# Side-chain substitutions in an antibody Fv directed at osmotically inducible protein C

A surface that mixes carboxylates and amides with small nonpolar patches poses a chemical problem: a binder must cover the nonpolar atoms while replacing the hydrogen bonds that the polar groups make with water. The site considered here, formed mainly by a loop and adjoining helical segments, belongs to osmotically inducible protein C from Actinomycetes. All structures and outcomes below are computed rather than measured, and real binding may differ.

Target sequence: MHIGSESVEGVFTPGELLKIALAACTGMSSDVPLSRRLGDDYSATVEVSGTADRENELYPELNEILRVDLSAMDPEAQQRLLTVVERAIDKVCTVGRTLKAGTAINLDIDVDA

Starting Fv: VH: QVQLVQSGAEVKKPGSSVKVSCKASGGTSTNKITSWVRQAPGQGLEWMGWINIYNGKTNYAQKFQGRVIITADESSNTAYMELNSLKSEDTAVYYCAKMRYLAKGSGGQGGVLVLAIWGQGTMVTVSS VL: DIVLTQTPLSLPVSLGDQASISCRSSQSLVDSNGNNYLHWYLQKPGQSPKLLIYKVSNRASGVPDRFSGSGSGTDFTLKISRVEAEDLGVYFCSQNLRKFRLTFGAGTKLELK

This is the structural model for those sequences.
Amino acid sequence: MHIGSESVEGVFTPGELLKIALAACTGMSSDVPLSRRLGDDYSATVEVSGTADRENELYPELNEILRVDLSAMDPEAQQRLLTVVERAIDKVCTVGRTLKAGTAINLDIDVDA
Amino acid sequence: QVQLVQSGAEVKKPGSSVKVSCKASGGTSTNKITSWVRQAPGQGLEWMGWINIYNGKTNYAQKFQGRVIITADESSNTAYMELNSLKSEDTAVYYCAKMRYLAKGSGGQGGVLVLAIWGQGTMVTVSS
Amino acid sequence: DIVLTQTPLSLPVSLGDQASISCRSSQSLVDSNGNNYLHWYLQKPGQSPKLLIYKVSNRASGVPDRFSGSGSGTDFTLKISRVEAEDLGVYFCSQNLRKFRLTFGAGTKLELK
């Protein structure tokens, strides 16, 4: 995996990696309830989007879309499954929970290299 | 982003039937449940039933059981509501609506499937 | 079926007034997870109903913060802190607790004095 500036072809930016990490975490956190109800061969996608605030150099908002086919289910079954999925994501997704907490980041610069 | 477009207004005689269509377009459809709700002039909203377009399963309000037939064509993403043995009190605007799962997230405790997308309505007039 | 009783049926106001609308359910709208399945719709003249508030107190997208909902179980209230001309119309409460067999209140017409 390569990390670099936006101008480097084939390389993810740090902001893209943040979004990918959140999407993967959401997908993995939803897997147990989804696979339990839909079988191990279900398909789902997670999309993460957000516009950087260039003045403050942050993402003020990240938006997730979990896409999963529930066409065969009646509304009550859909509601029950989605409740469980949402709770699993809220409790299990470390990346999402870390972002929501605003985790402290400590920098030390070692000048003896 | 999903839009529901209904068939046009109809004028019917008592004792006849009406069939109203509702086509979903303008997005990836992930929810196959389509509900029908009517509103007589100057009156409130009255749920008639829903259909799952994918498998044809229906659930009807007790008031309309035996008179309403809700059907679907999955290939065209279209639902139909047919109301038989029309009477003057069936004069109403007939709406189709679809659910969205809304999970706007304070506390992270459960979204809800709720009717959030409504068609433009179809006026059905039963002249007595 | 679950009966929803709205009061008042007509609510004349002046612009800038506070408005309050009550919805009482014949049965508790709480599911086993503690969620109340009570929603509010606004229908402006000549328009389809639009979702205003879902699950008692959550504003739908684009709904101003002058709208608030409260209550639980069988008693629910919609409040408008300062009525504006665009708020005029008919307000309906609705429930979808079981099998998505929906019912609606009779409506409250918010109109100018």
């Amino acid at each position: 995996m390569h990390i670099g500036s936006e101008s480097v072809e084939g390389v993810f930016t740090p902001g893209e990696l943040l979004k990918i990490a959140l999407a993967a975490c959401t997908g993995m956190s939803s897997d147990v309830p989804l696979s339990r109800r839909l079988g191990d061969d279900y398909s789902a996608t997670v999309e993460v989007s957000g516009t950087a605030d260039r003045e403050n150099e942050l993402y003020p908002e990240l938006n997730e879309i979990l896409r999963v086919d529930l066409s065969a289910m009646d509304p009550e079954a859909q509601q029950r499954l989605l409740t469980v999925v949402e709770r699993a994501i809220d409790k299990v997704c470390t990346v999402g929970r870390t972002l929501k907490a605003g985790t402290a980041i400590n920098l030390d610069i070692d000048v003896d290299a | 982003q999903v839009q529901l477009v209904q068939s046009g207004a109809e004028v019917k005689k008592p004792g006849s039937s009406v069939k109203v269509s509702c086509k979903a377009s303008g997005g990836t459809s992930t929810n196959k449940i389509t509900s029908w709700v009517r509103q007589a002039p100057g009156q409130g909203l009255e749920w008639m039933g829903w259909i799952n377009i994918y498998n044809g399963k229906t659930n009807y309000a007790q008031k309309f059981q035996g008179r309403v037939i809700i059907t679907a064509d999955e290939s065209s993403n279209t639902a139909y509501m047919e109301l038989n043995s029309l009477k003057s009190e069936d004069t109403a605007v007939y709406y189709c609506a679809k659910m969205r799962y809304l999970a706007k997230g304070s506390g992270g405790q459960g979204g809800v499937l709720v009717l959030a997308i409504w068609g433009q309505g179809t006026m059905v007039t039963v002249s007595s | 079926d679950i009966v929803l009783t709205q009061t008042p049926l007509s609510l004349p106001v002046s612009l800038g007034d506070q408005a309050s609308i009550s919805c009482r359910s014949s049965q508790s709208l709480v599911d086993s997870n503690g969620n109340n399945y009570l929603h509010w719709y606004l229908q402006k003249p000549g328009q389809s109903p639009k979702l205003l508030i879902y699950k008692v107190s959550n504003r739908a997208s684009g709904v101003p913060d002058r709208f608030s909902g409260s209550g639980s179980g069988t008693d629910f209230t919609l409040k408008i802190s300062r009525v504006e001309a665009e708020d005029l119309g008919v307000y309906f409460c609705s429930q979808n607790l079981r099998k998505f067999r929906l019912t609606f209140g009779a409506g409250t017409k918010l109109e100018l004095k």

Binder residues carry the prefix H: (heavy chain) or L: (light chain), and target residues carry none. Numbering is sequential along each chain and follows no antibody scheme.

## Step 1: H:Ser106→Trp

H:Ser106, in CDR-H3, has no consistent contact with the target. With tryptophan in its place, the Fv is predicted to bind more tightly than the starting design.

The new residue hydrogen-bonds to Glu64 and lies against Ile89, Asp90, Cys93, Gly96, Arg97 and Lys100. Its broad indole probably covers a surface that serine cannot reach. The substitution is kept.

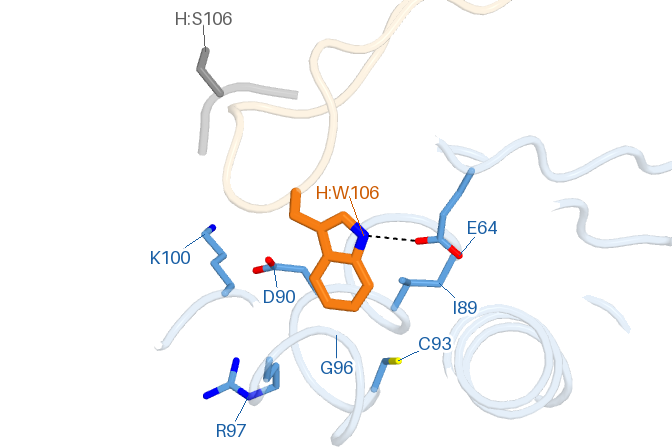
H:Ser106→Trp near Glu64, Ile89, Asp90 and Lys100, with the old binder overlaid on the new pose, the old side chain gray, the new one orange and target residues blue. These views use one predicted model apiece and draw its polar contacts as dashes; a bond that most other predictions lack is treated as absent in the text.

## Step 2: L:Tyr37→Ser

The ring of L:Tyr37, in CDR-L1, rests against Gln79. Introduced here, serine is a setback for predicted binding.

The serine cannot be placed reliably, so its contacts are unknown, but it may be too short to support Gln79. Tyrosine stays.

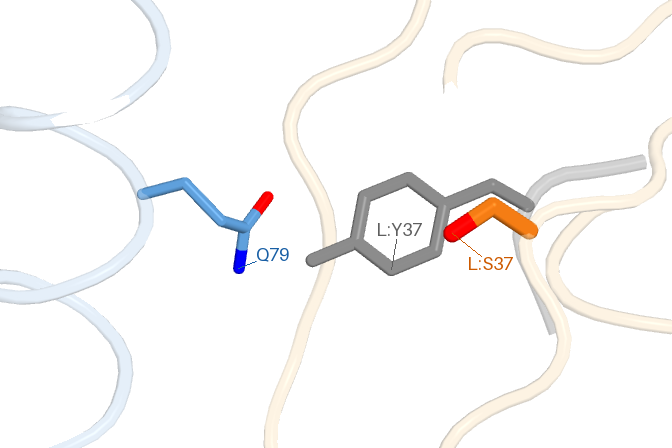
L:Tyr37→Ser, shown with Gln79.

## Step 3: L:Phe100→Tyr

L:Phe100, in CDR-L3, contacts Pro75. The tyrosine variant is expected to bind about as well as the best design so far.

Tyrosine touches Pro75, Glu76 and Gln79 and hydrogen-bonds to Gln79. That bond may only repay the cost of removing water from the hydroxyl. The substitution is not carried forward.

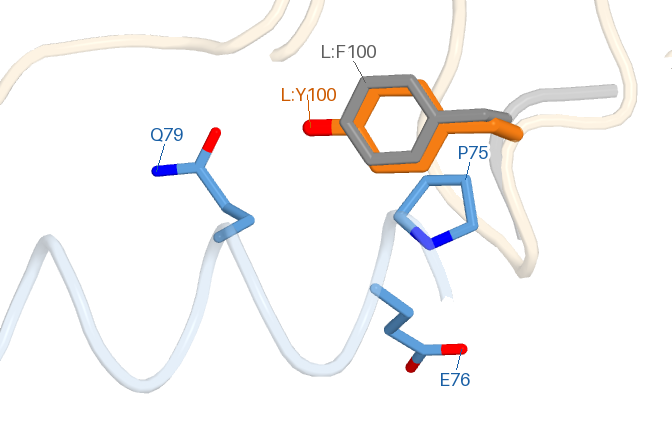
L:Phe100→Tyr, shown with Pro75, Glu76 and Gln79.

## Step 4: H:Tyr101→Trp + H:Ala103→Ser + H:Val112→Thr

In CDR-H3, H:Tyr101 lies against Leu82 and Glu86 and hydrogen-bonds to the latter, while H:Ala103 grazes Glu86 and H:Val112 grazes Gln79. The three substitutions are evaluated together, and the result is a tighter predicted binder than the best design so far.

H:Trp101 spans Gln79, Leu82, Thr83 and Glu86. H:Ser103 hydrogen-bonds to Glu86, and H:Thr112 to Gln79. Wider coverage of the helix and small hydroxyl partners for its polar groups could both help, although their contributions cannot be separated. All three are kept.

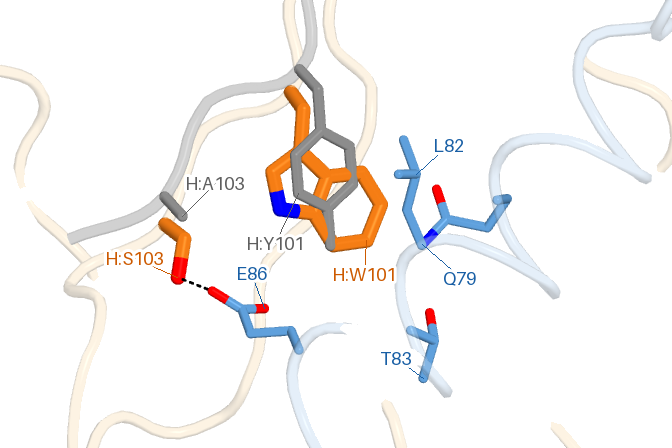
H:Tyr101→Trp + H:Ala103→Ser beside Gln79, Leu82, Thr83 and Glu86.

## Step 5: H:Trp101→Ile

H:Trp101 now covers the helix face from Gln79 to Glu86. Isoleucine at this position is a large setback for modelled binding.

Its placement is too uncertain to assign contacts. A compact, branched side chain plausibly cannot reach across successive helical turns as tyrosine and tryptophan do. Tryptophan is retained.

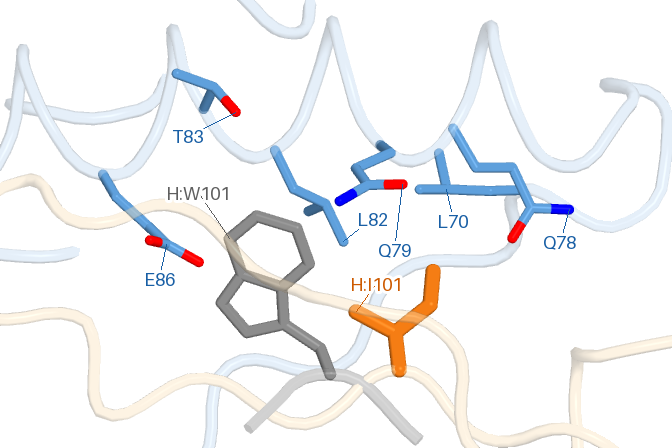
H:Trp101→Ile with Leu70, Gln78, Gln79, Leu82, Thr83 and Glu86.

## Step 6: H:Lys57→Asn

H:Lys57, in CDR-H2, forms a salt bridge with Asp74 in the target loop. The asparagine variant is predicted to bind better.

H:Asn57 sits against Asp74 and hydrogen-bonds to it, and H:Asn52 and H:Asn55 also gain hydrogen bonds to Asp74. Farther away, H:Trp101 gains a bond to Glu86, while H:Trp106 loses a backbone bond to Lys100 and H:Leu113 its packing against Gln79. A cluster of short amides may hold the carboxylate better than a flexible lysine does. The substitution is kept.

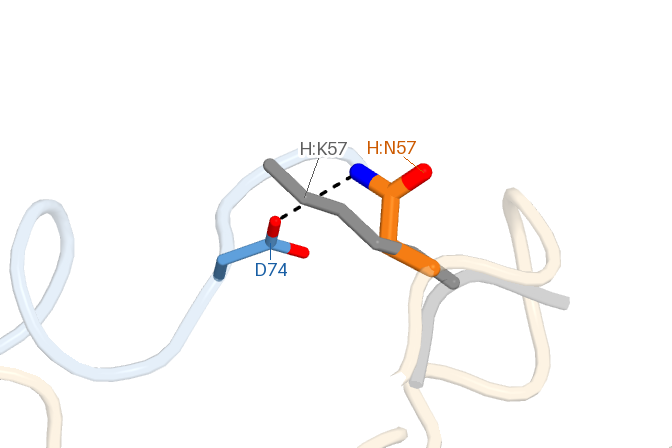
H:Lys57→Asn beside Asp74.

## Step 7: H:Asn52→Trp

H:Asn52, in CDR-H2, hydrogen-bonds to Asp74 and to the backbone of Ser71 and Met73. With tryptophan here, the Fv is a far looser predicted binder than the best design so far.

Tryptophan keeps the Ser71 bond and contacts Ala72, Met73 and Asp74. However, Asp74 loses its hydrogen bonds to this position, H:Asn55 and H:Asn57, along with its contact with H:Trp50. The bulky ring appears to break up the amide cluster, and restored contacts at Lys100 and Gln79 do not compensate. Asparagine stays.

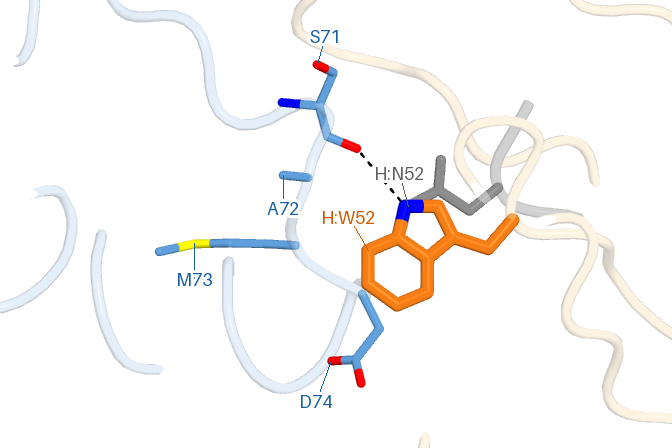
H:Asn52→Trp with Ser71, Ala72, Met73 and Asp74.

## Step 8: H:Lys32→Phe + H:Asn52→Met + H:Asn57→His

H:Lys32, in CDR-H1, touches Ser71, while both asparagines bond to Asp74 and H:Asn52 also to the loop backbone. Introduced together, the substitutions set predicted binding back.

H:Met52 lies along Ala72, Met73 and Asp74 without hydrogen bonds, and H:Phe32 and H:His57 make no lasting contact. H:Trp50 and H:Asn55 also disengage from Asp74. Loss of the polar network is a likely cause, though no single substitution can be blamed. None is kept.

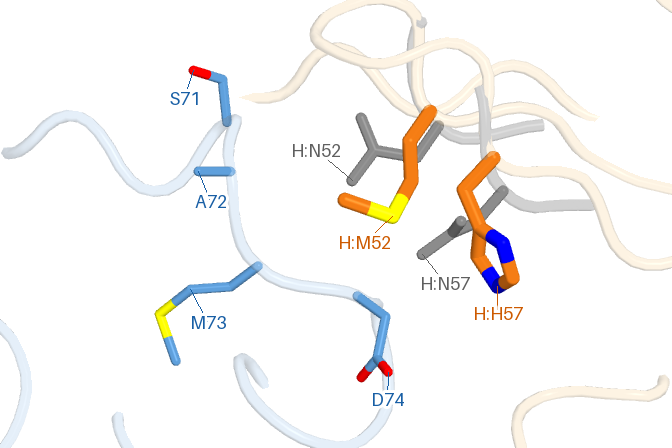
H:Asn52→Met + H:Asn57→His with Ser71, Ala72, Met73 and Asp74.

## Step 9: H:Gly110→Ser

H:Gly110, in CDR-H3, makes only glancing contact with Glu86. The serine variant binds about the same in the prediction.

Serine meets Thr83, and H:Asn55 gains a hydrogen bond to the Ala72 backbone, but these additions seem to be worth little overall. Glycine remains.

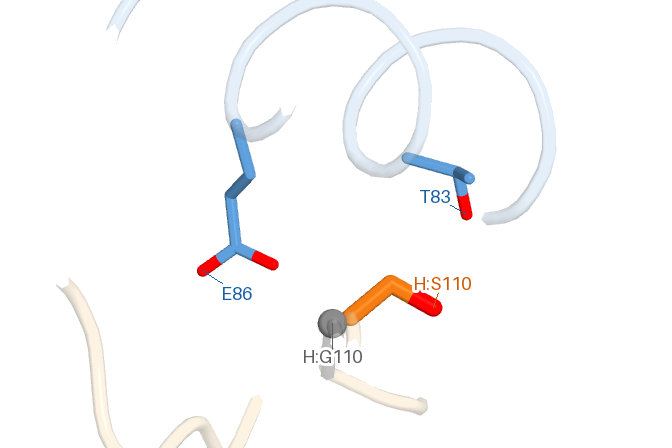
H:Gly110→Ser near Thr83 and Glu86.

## Step 10: H:Ile33→Tyr

H:Ile33, in CDR-H1, rests on Pro75. When tyrosine is evaluated here, computed binding is far weaker than for the best design so far.

Tyrosine contacts Met73, Asp74 and Pro75 and bonds to the Met73 backbone. Meanwhile H:Asn52 loses its bonds to Met73 and Asp74, and H:Trp50 leaves Asp74. Although contacts at Lys100 and Gln79 return, the ring seems to displace better interactions than it supplies. Isoleucine is retained.

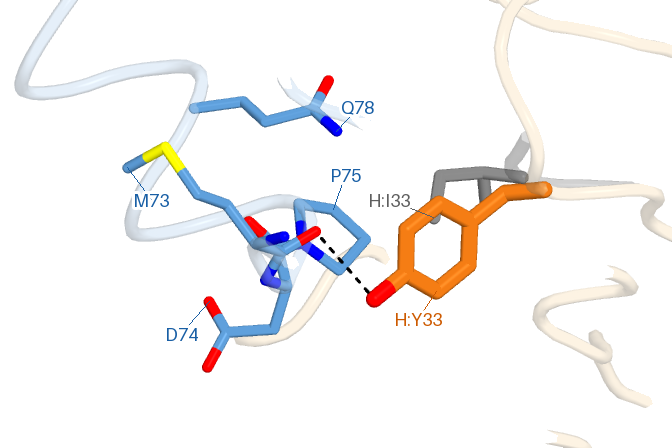
H:Ile33→Tyr with Met73, Asp74, Pro75 and Gln78.

## Step 11: L:Phe100→Asn

In the best design so far, L:Phe100 touches Pro75, Glu76 and Gln79. Asparagine is a neutral change for predicted binding.

It only brushes Glu76, but neighboring L:Lys99 now contacts Pro75 and Glu76 and bonds to Glu76 through its own backbone. This may offset the missing ring. Phenylalanine stays.

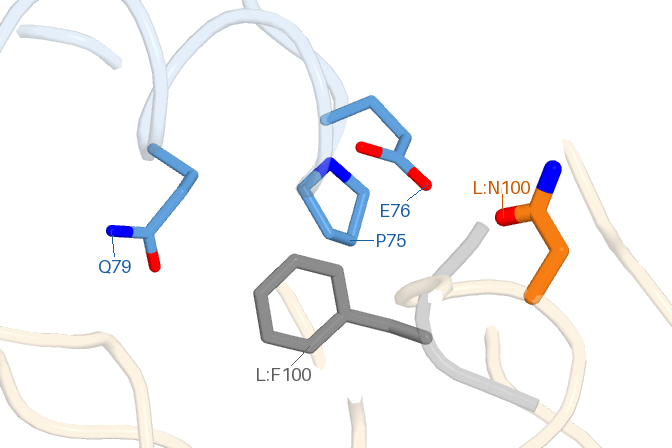
L:Phe100→Asn near Pro75, Glu76 and Gln79.

## Step 12: H:Trp106→Val

H:Trp106 bonds to Glu64 and covers Ile89, Asp90, Cys93, Gly96 and Lys100. The valine variant is expected to bind worse.

Valine reaches only Asp90 and Lys100, making a backbone hydrogen bond to the latter. Elsewhere, H:Ile33 gains packing against Asp74 and H:Leu113 against Gln79, while H:Gly111 loses its bond to Gln79. The result suggests that nonpolar character alone cannot replace the indole's area and hydrogen bonding. Tryptophan remains.

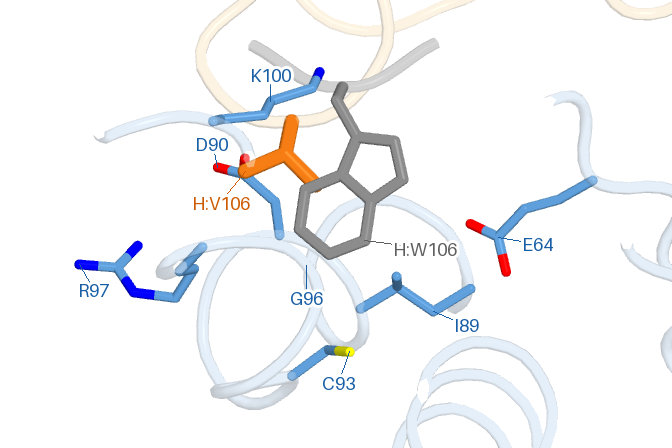
H:Trp106→Val with Glu64, Ile89, Asp90, Cys93, Gly96, Arg97 and Lys100.

## Step 13: H:Ile33→Pro

H:Ile33 contacts Pro75 and directly follows two other interface residues of CDR-H1. With proline here, the Fv is a looser predicted binder than the best design so far.

The Pro75 contact survives, but H:Asn31 trades its Gln78 hydrogen bond for contact with Ser71, which H:Lys32 no longer touches. Proline's constrained backbone probably shifts these neighbors. Isoleucine is kept.

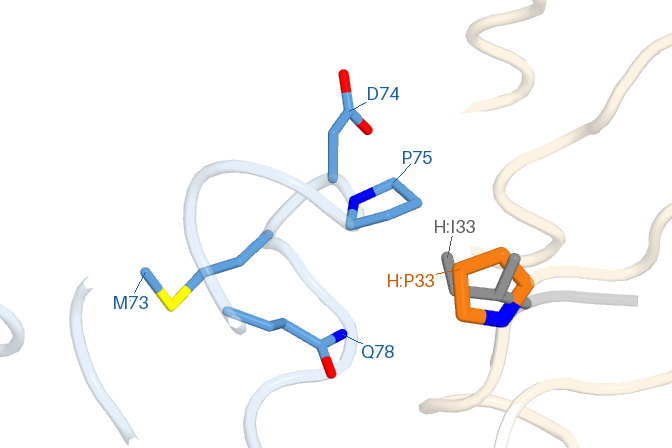
H:Ile33→Pro with Met73, Asp74, Pro75 and Gln78.

## Step 14: L:Phe100→Tyr

L:Phe100 still lies against Pro75, Glu76 and Gln79. Introduced into the present binder, tyrosine improves predicted binding and is kept.

It preserves those contacts and adds a hydrogen bond to Gln79, while H:Leu113 loses its backbone bond to Gln79 and H:Trp101 its contact with Thr83. Tyrosine makes the same contacts in step 3 without benefit, so they do not explain the difference. The intervening heavy-chain substitutions may alter the value of the hydroxyl.

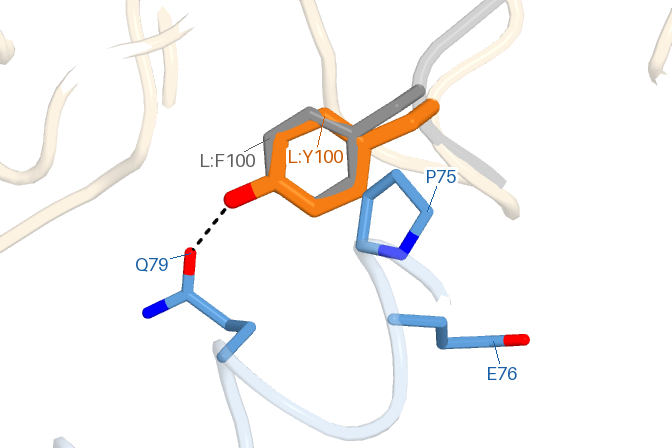
L:Phe100→Tyr beside Pro75, Glu76 and Gln79.

## The resulting design and what the predictions favor

The best design overall carries H:Lys57→Asn + H:Tyr101→Trp + H:Ala103→Ser + H:Ser106→Trp + H:Val112→Thr + L:Phe100→Tyr. It is predicted to bind far better than the start, with moderate confidence in the modelled interface.

Final Fv: VH: QVQLVQSGAEVKKPGSSVKVSCKASGGTSTNKITSWVRQAPGQGLEWMGWINIYNGNTNYAQKFQGRVIITADESSNTAYMELNSLKSEDTAVYYCAKMRWLSKGWGGQGGTLVLAIWGQGTMVTVSS VL: DIVLTQTPLSLPVSLGDQASISCRSSQSLVDSNGNNYLHWYLQKPGQSPKLLIYKVSNRASGVPDRFSGSGSGTDFTLKISRVEAEDLGVYFCSQNLRKYRLTFGAGTKLELK

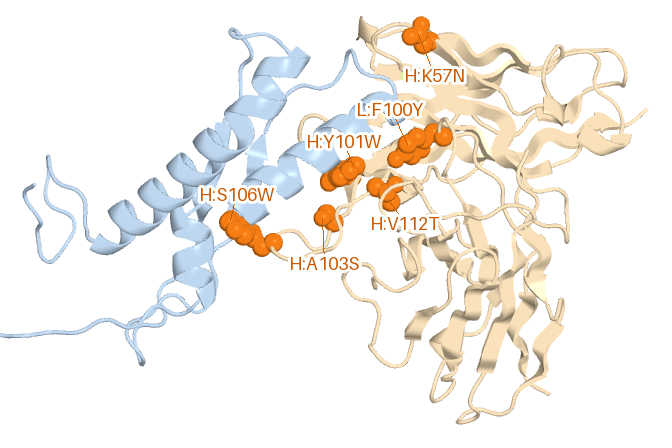
The whole final complex, with the target pale blue, the binder pale orange and side chains that differ from the start as orange spheres.

Along the helical surface, the predictions favor broad aromatics: H:Trp106 near Ile89 and Glu64, H:Trp101 over Leu82, and L:Tyr37 against Gln79. The small hydroxyls of H:Ser103 and H:Thr112 partner Glu86 and Gln79, though they are supported only as a set with H:Trp101. The position of L:Tyr100 is more tolerant, and its hydroxyl helps only in the later background.

At the loop from Ser71 to Asp74, the predictions favor short amides, with H:Asn52, H:Asn55 and H:Asn57 around Asp74 and H:Ile33 on the adjacent Pro75. They disfavor shrinking H:Trp101, H:Trp106 or L:Tyr37, replacing H:Ile33 with proline, and adding bulk beside the loop, where new contacts come at the expense of the hydrogen-bond network.